Engineer: What surface does the binder cover?

Analyst: A mostly helical patch of the anti-sigma B factor antagonist from Nonomuraea, where hydrophobic side chains lie among several arginines. The binder is a nanobody.

Engineer: Here are the sequences, each numbered sequentially, with no antibody numbering scheme.

Target: MEERGQGQKDGLAIGMWHSDVCPVIGLQGELQAATIGDFFDQMGRVLADRPDVVVVDLSRVAFCDFDGVSALAGADRRARQLGARLVLAGAQGRCAQILHRTGLDRILRPLPIEAQAATTMPA

Starting nanobody: QVQLQESGGGLVQAGGSLRLSCAASGRILEINFMGWYRQAPGKERELVATINEDGDPDYADSVRGRFTIARDNAKNTVYLQMNSLNPEDTAVYYCNAFAVDEDEGYLERYWGQGTQVTVSS

How do they meet?

Analyst: The structures, and every verdict on whether a replacement helps, hurts or preserves binding, are computed rather than measured. The binder's CDR3 loop makes most of the contacts, reaching from target F66 along to R80 and across to L104 and I107. CDR1 and CDR2 meet target F66 and the stretch from R101 to R106.

Engineer: The first round is F98D/L107A. Is that variant a stronger or weaker binder than the starting design?

Analyst: Weaker, by prediction. Both positions are in CDR3. Binder F98 rests against target F66, V69, S70 and T102, and binder L107 against target A73, L104 and I107. The variant has no reliable pose, so its contacts are unknown. Aspartate is costly to bury and alanine fills less space than leucine, so either could be responsible. The starting design remains the running best.

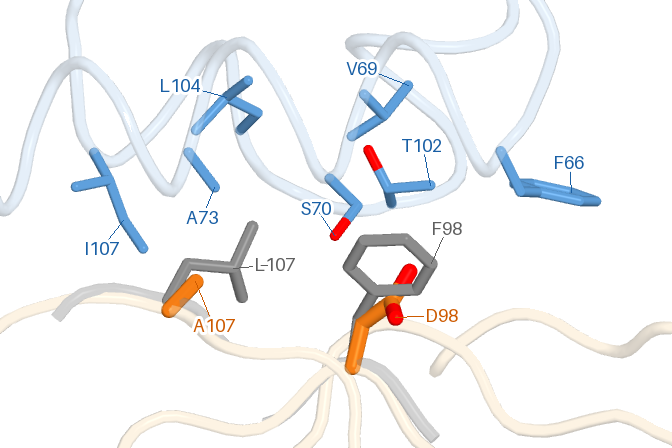
F98D/L107A is laid onto the earlier pose, with old side chains gray, new ones orange and target residues, including F66, V69, A73 and L104, blue. The close-ups each come from a single predicted structure, whose polar contacts are dashed; a bond that most other predictions lack is treated as absent in the text.

Engineer: True or false: the Y106R variant would outperform the running best in binding the target.

Analyst: False, it is predicted to underperform badly. Binder Y106, in CDR3, lies against target R77 and R80, and an aromatic ring is a good partner for arginine's flat, charged end. The variant cannot be placed with confidence, but losing the ring and adding a positive charge beside two others is a plausible cause.

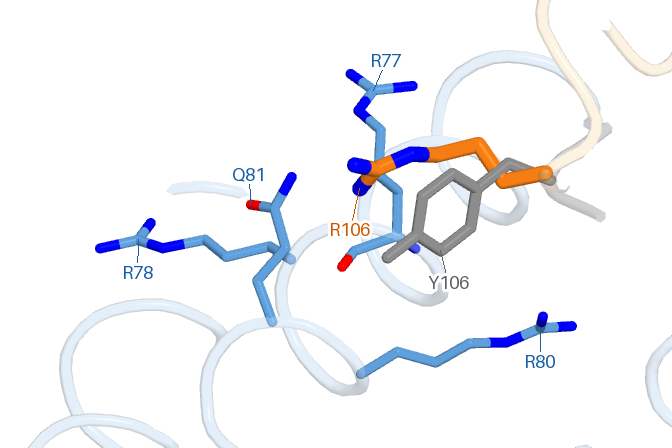
Y106R is overlaid on the earlier pose beside target R77, R78, R80 and Q81.

Engineer: Predict the consequence of Y106E for target engagement.

Analyst: Probably much weaker engagement. Glutamate might seem a natural partner for target R77 and R80, yet no dependable pose emerges. Since both charges do poorly, I infer that the tyrosine's packing matters more here than charge pairing.

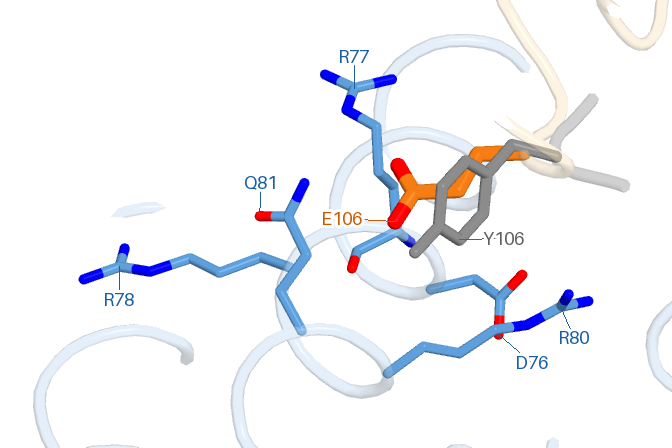
Y106E is superimposed on the earlier pose near target D76, R77 and R80.

Engineer: How does F98K/Y106F fare against the target compared with the running best?

Analyst: It is predicted to fare far worse. There is no trustworthy pose to inspect. Phenylalanine keeps a ring for target R77 and R80, whereas lysine brings a charge to the largely nonpolar site by target F66 and V69. I suspect the lysine, but this round cannot separate the two.

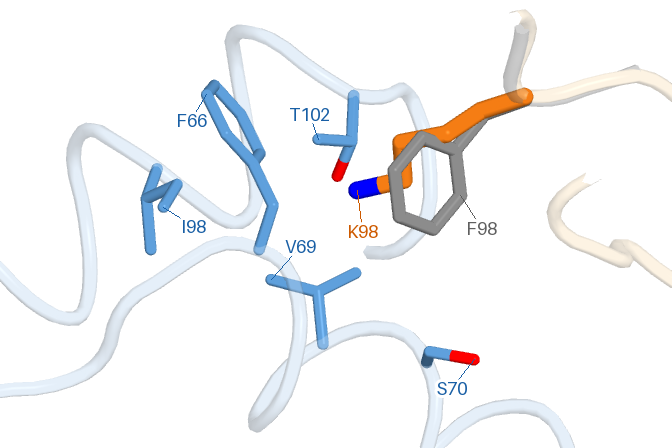
F98K is laid onto the earlier pose among target F66, V69, S70, I98 and T102.

Engineer: Does F98Q alone give a stronger or weaker binder than the running best?

Analyst: Much weaker, the prediction says. Glutamine is uncharged, yet this variant also lacks a reliable pose. That suggests the trouble at this position goes beyond charge: the site around target F66 and V69 seems to need a large nonpolar group, which aspartate, lysine and glutamine all fail to match.

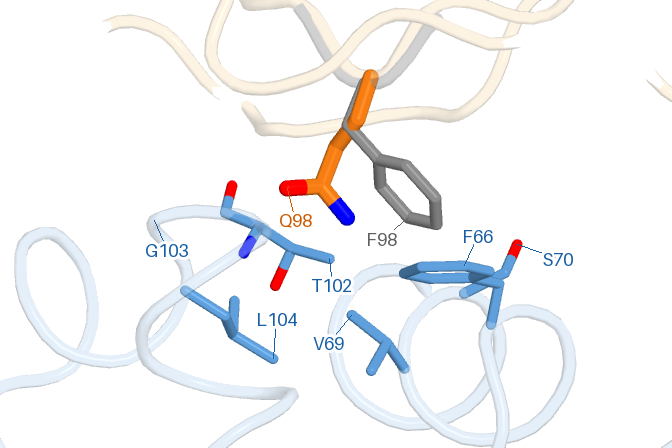
F98Q is overlaid on the earlier pose near target F66, V69, S70 and T102.

Engineer: True or false: F33A would outperform the running best.

Analyst: False, the two are expected to tie. Binder F33, in CDR1, touches target F66 and T102, and alanine still reaches both. This ring apparently adds little, even though it shares partners with binder F98. The starting design stays the running best.

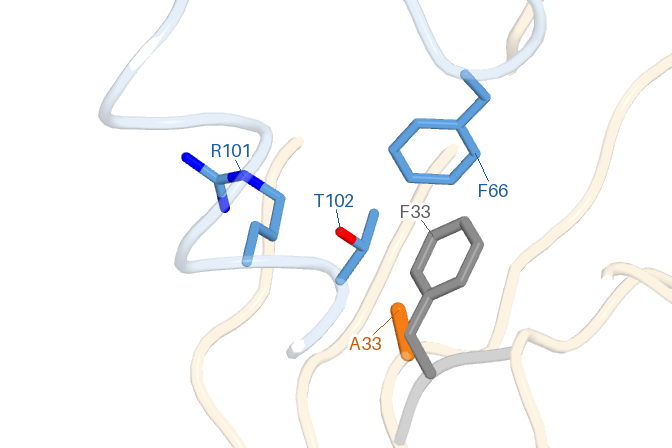
F33A is shown with target F66, R101 and T102.

Engineer: What consequence do you predict for target engagement from E30R/L107M?

Analyst: Probably much stronger engagement. In CDR1, binder E30 only grazes target R106, and the new arginine only grazes target I107. In CDR3, the leucine meets target A73, L104 and I107, while methionine keeps steady contact with just L104. Binder F33 also gains contact with target R101.

These contacts don't readily explain so large a gain. Flexible methionine may let the loops settle better, but neither replacement is tested alone, so neither gets the credit. Both carry forward in the new running best.

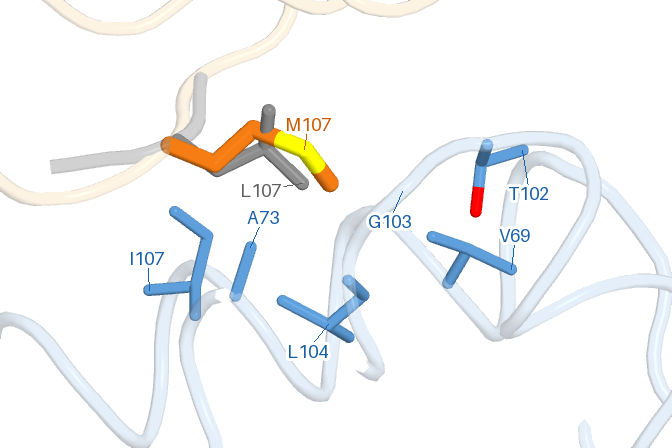
L107M is shown among target V69, A73, T102, L104 and I107.

Engineer: Briefly, how does Y106R fare when made on this running best?

Analyst: It fares far worse in the prediction. The tyrosine's contact with target R77 and R80 is given up, and no convincing pose takes its place. The two new replacements evidently don't compensate, so the tyrosine stays.

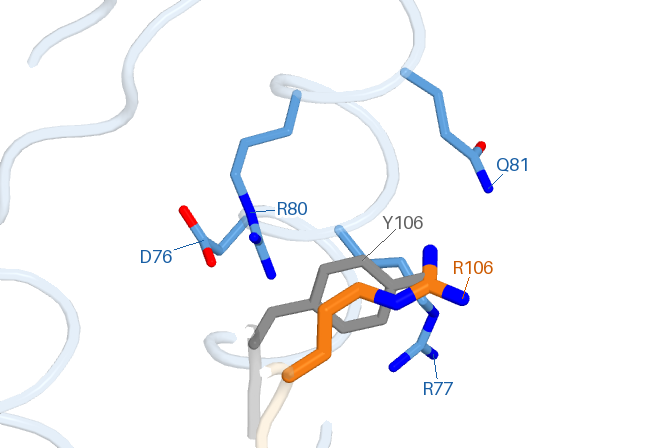
Y106R appears with target D76, R77, R80 and Q81.

Engineer: Is the F33M variant a stronger or weaker binder than the running best?

Analyst: Stronger, as modelled. Methionine touches the same target residues as phenylalanine: F66, R101 and T102. Next door, binder N32 loses contact with target G103 and regains a hydrogen bond to the backbone of target T102 that the starting design has.

With alanine tying earlier and methionine helping now, my inference is that a ring is unnecessary and a pliable nonpolar chain fits the space better. F33M joins the running best.

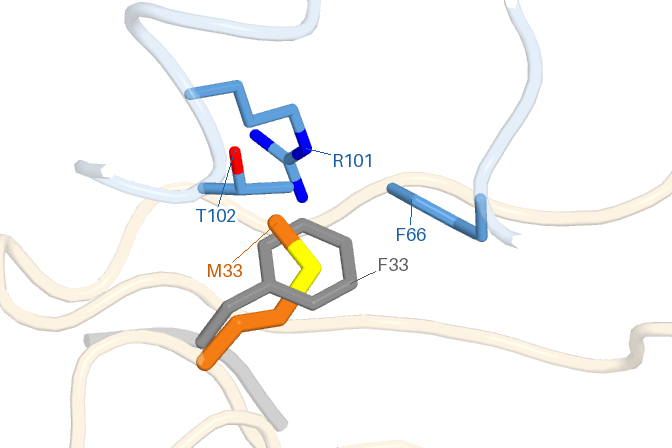
F33M is drawn beside target F66, R101 and T102.

Engineer: True or false: with F33M in place, Y106R would outperform the running best.

Analyst: False, it is computed to underperform by a wide margin. This time there is a pose to read. The arginine lies against target R77 and R80 as the tyrosine does, but the backbone of binder G105 loses its hydrogen bond to target R80. Touching the same residues is apparently not enough, and repulsion between like charges may unsettle the loop. The replacement is dropped.

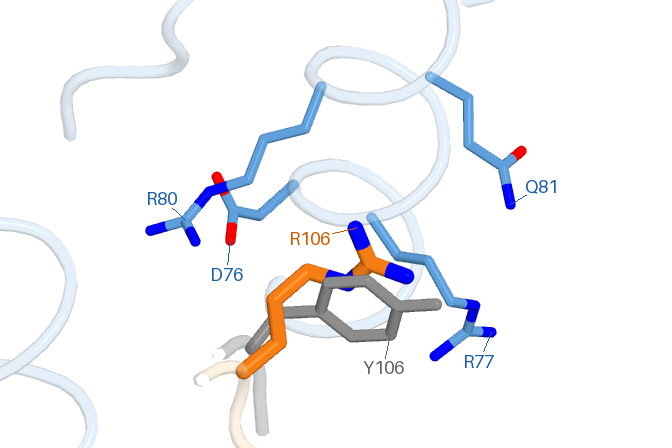
Y106R is shown near target D76, R77, R80 and Q81.

Engineer: Predict what V100N does to target engagement.

Analyst: It probably weakens it greatly. Binder V100, in CDR3, only brushes target I107 in the running best, and asparagine does likewise. The variant even adds contacts: binder Y37 hydrogen-bonds to target D67, binder N52 hydrogen-bonds to the backbone of target R101, and binder F98 reaches target A73.

The contacts therefore don't account for the loss. Perhaps the branched, nonpolar valine helps hold CDR3 in shape. It is retained.

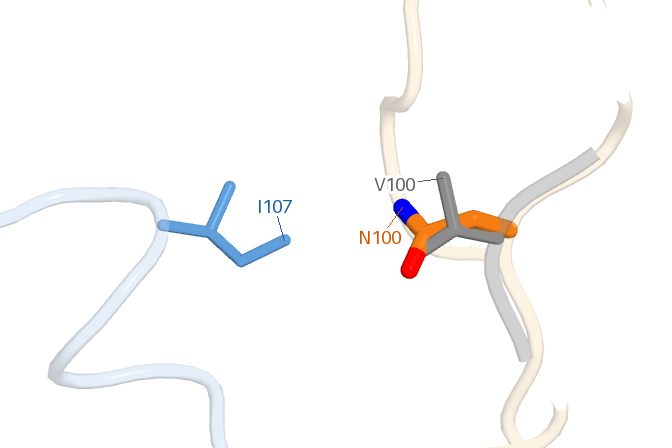
V100N is shown with target I107.

Engineer: How does the L29F variant fare compared with the running best?

Analyst: It is predicted to fare better. Neither leucine nor phenylalanine at this CDR1 position makes lasting contact with the target. The one new contact is in CDR3, where the backbone of binder E104 hydrogen-bonds to target R80. The benefit is presumably indirect, perhaps through packing within the nanobody. L29F is carried forward.

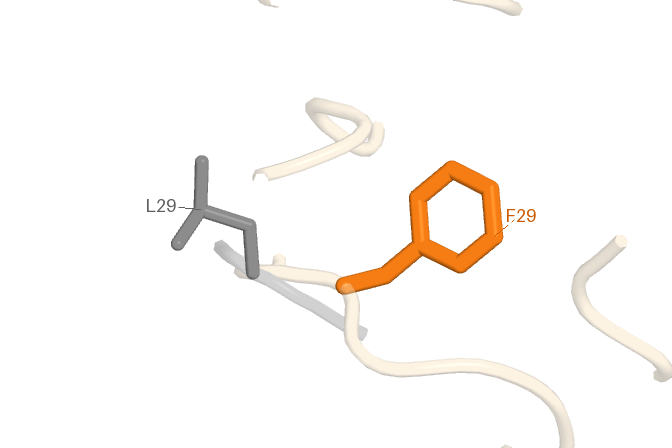
L29F is shown with no target residue close enough to draw.

Engineer: On that background, does Y106R make a stronger or weaker binder?

Analyst: A far weaker one, by prediction. Where tyrosine meets both target R77 and R80, arginine keeps only R80, and the hydrogen bond from the backbone of binder G105 to R80 is lost again. The same outcome on each background points to a local mismatch with this positively charged helix. The running best is unchanged.

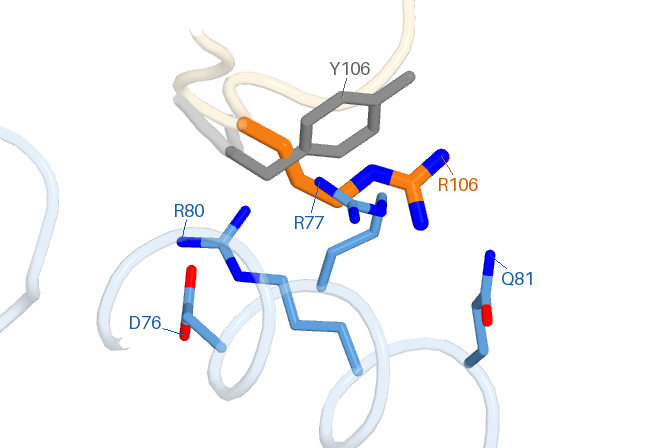
Y106R is drawn alongside target D76, R77, R80 and Q81.

Engineer: True or false: P57I would outperform the running best.

Analyst: False, it is expected to underperform. Binder P57, in CDR2, makes glancing contact with target R101, and isoleucine has no steady partner. Nearby, binder N52 trades its packing against R101 for a hydrogen bond to that residue's backbone. The backbone of binder T50 loses its bond to R101, and binder N32 loses its bond to the backbone of target T102.

Proline restricts the backbone, so it may be holding its neighbours in position. It stays.

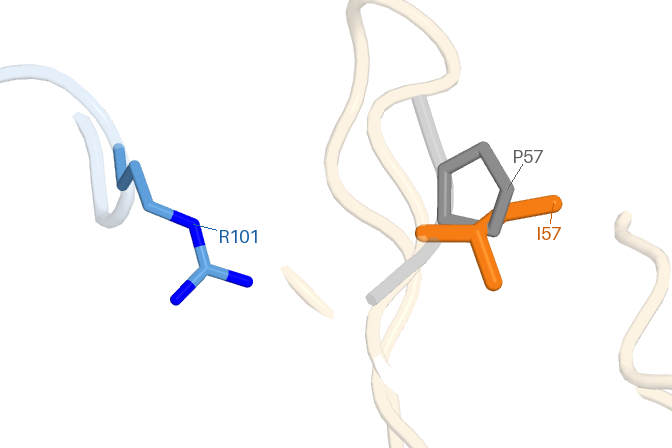
P57I is shown with target R101.

Engineer: What is the likely consequence of N52H for target engagement?

Analyst: Probably much weaker engagement. Binder N52, in CDR2, sits against target R101, and so does histidine. Binder D56 gains a salt bridge to R101 and binder N32 touches target G103, but binder R30 comes close to the like charge of target R106. The bulkier ring may shift the loops into a less favorable arrangement, though these mixed changes don't establish the cause. The replacement is not kept.

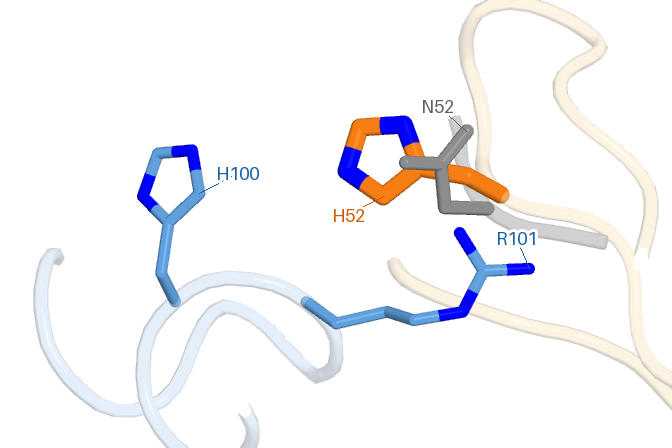
N52H is shown beside target H100 and R101.

Engineer: Which design comes out best overall?

Analyst: The one carrying L29F/E30R/F33M/L107M. It is predicted to bind far better than the starting design, and its interface is modelled with confidence.

Final sequence: QVQLQESGGGLVQAGGSLRLSCAASGRIFRINMMGWYRQAPGKERELVATINEDGDPDYADSVRGRFTIARDNAKNTVYLQMNSLNPEDTAVYYCNAFAVDEDEGYMERYWGQGTQVTVSS

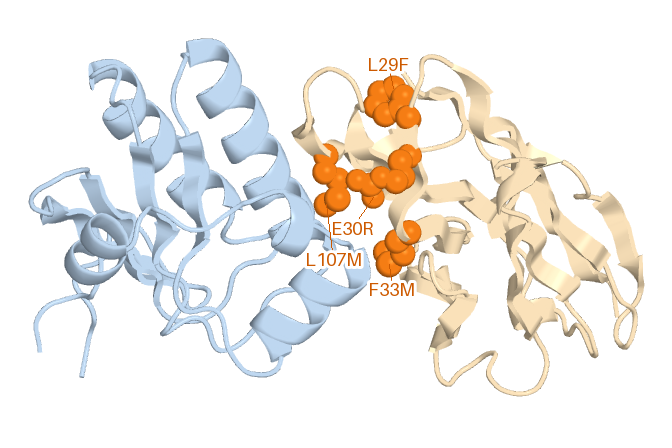
The whole final complex is shown with the target pale blue, the binder pale orange and the side chains of L29F/E30R/F33M/L107M as orange spheres.

Engineer: So what does this target want from a binder?

Analyst: The predictions favor two aromatic anchors in CDR3: F98 against target F66, V69, S70 and T102, and Y106 against target R77 and R80. Around them, the backbones of binder E104 and G105 hydrogen-bond to target R80. Binder E53, E108 and R109 form salt bridges with target R106, R77 and D67 respectively, though no round tests their worth.

They also favor a flexible nonpolar side chain at binder position 33, against target F66, R101 and T102. Binder M107, which ends up against target A73, T102 and L104, is supported only in combination with R30. Binder F29, V100 and P57 are preferred despite little or no target contact, possibly because they shape the loops, and compact asparagine is preferred to histidine at binder position 52.

The predictions argue against a polar side chain at binder position 98, either charge at 106 and asparagine at 100. They also caution against trusting an added hydrogen bond or salt bridge, since a variant can gain one and still be predicted to bind much more weakly.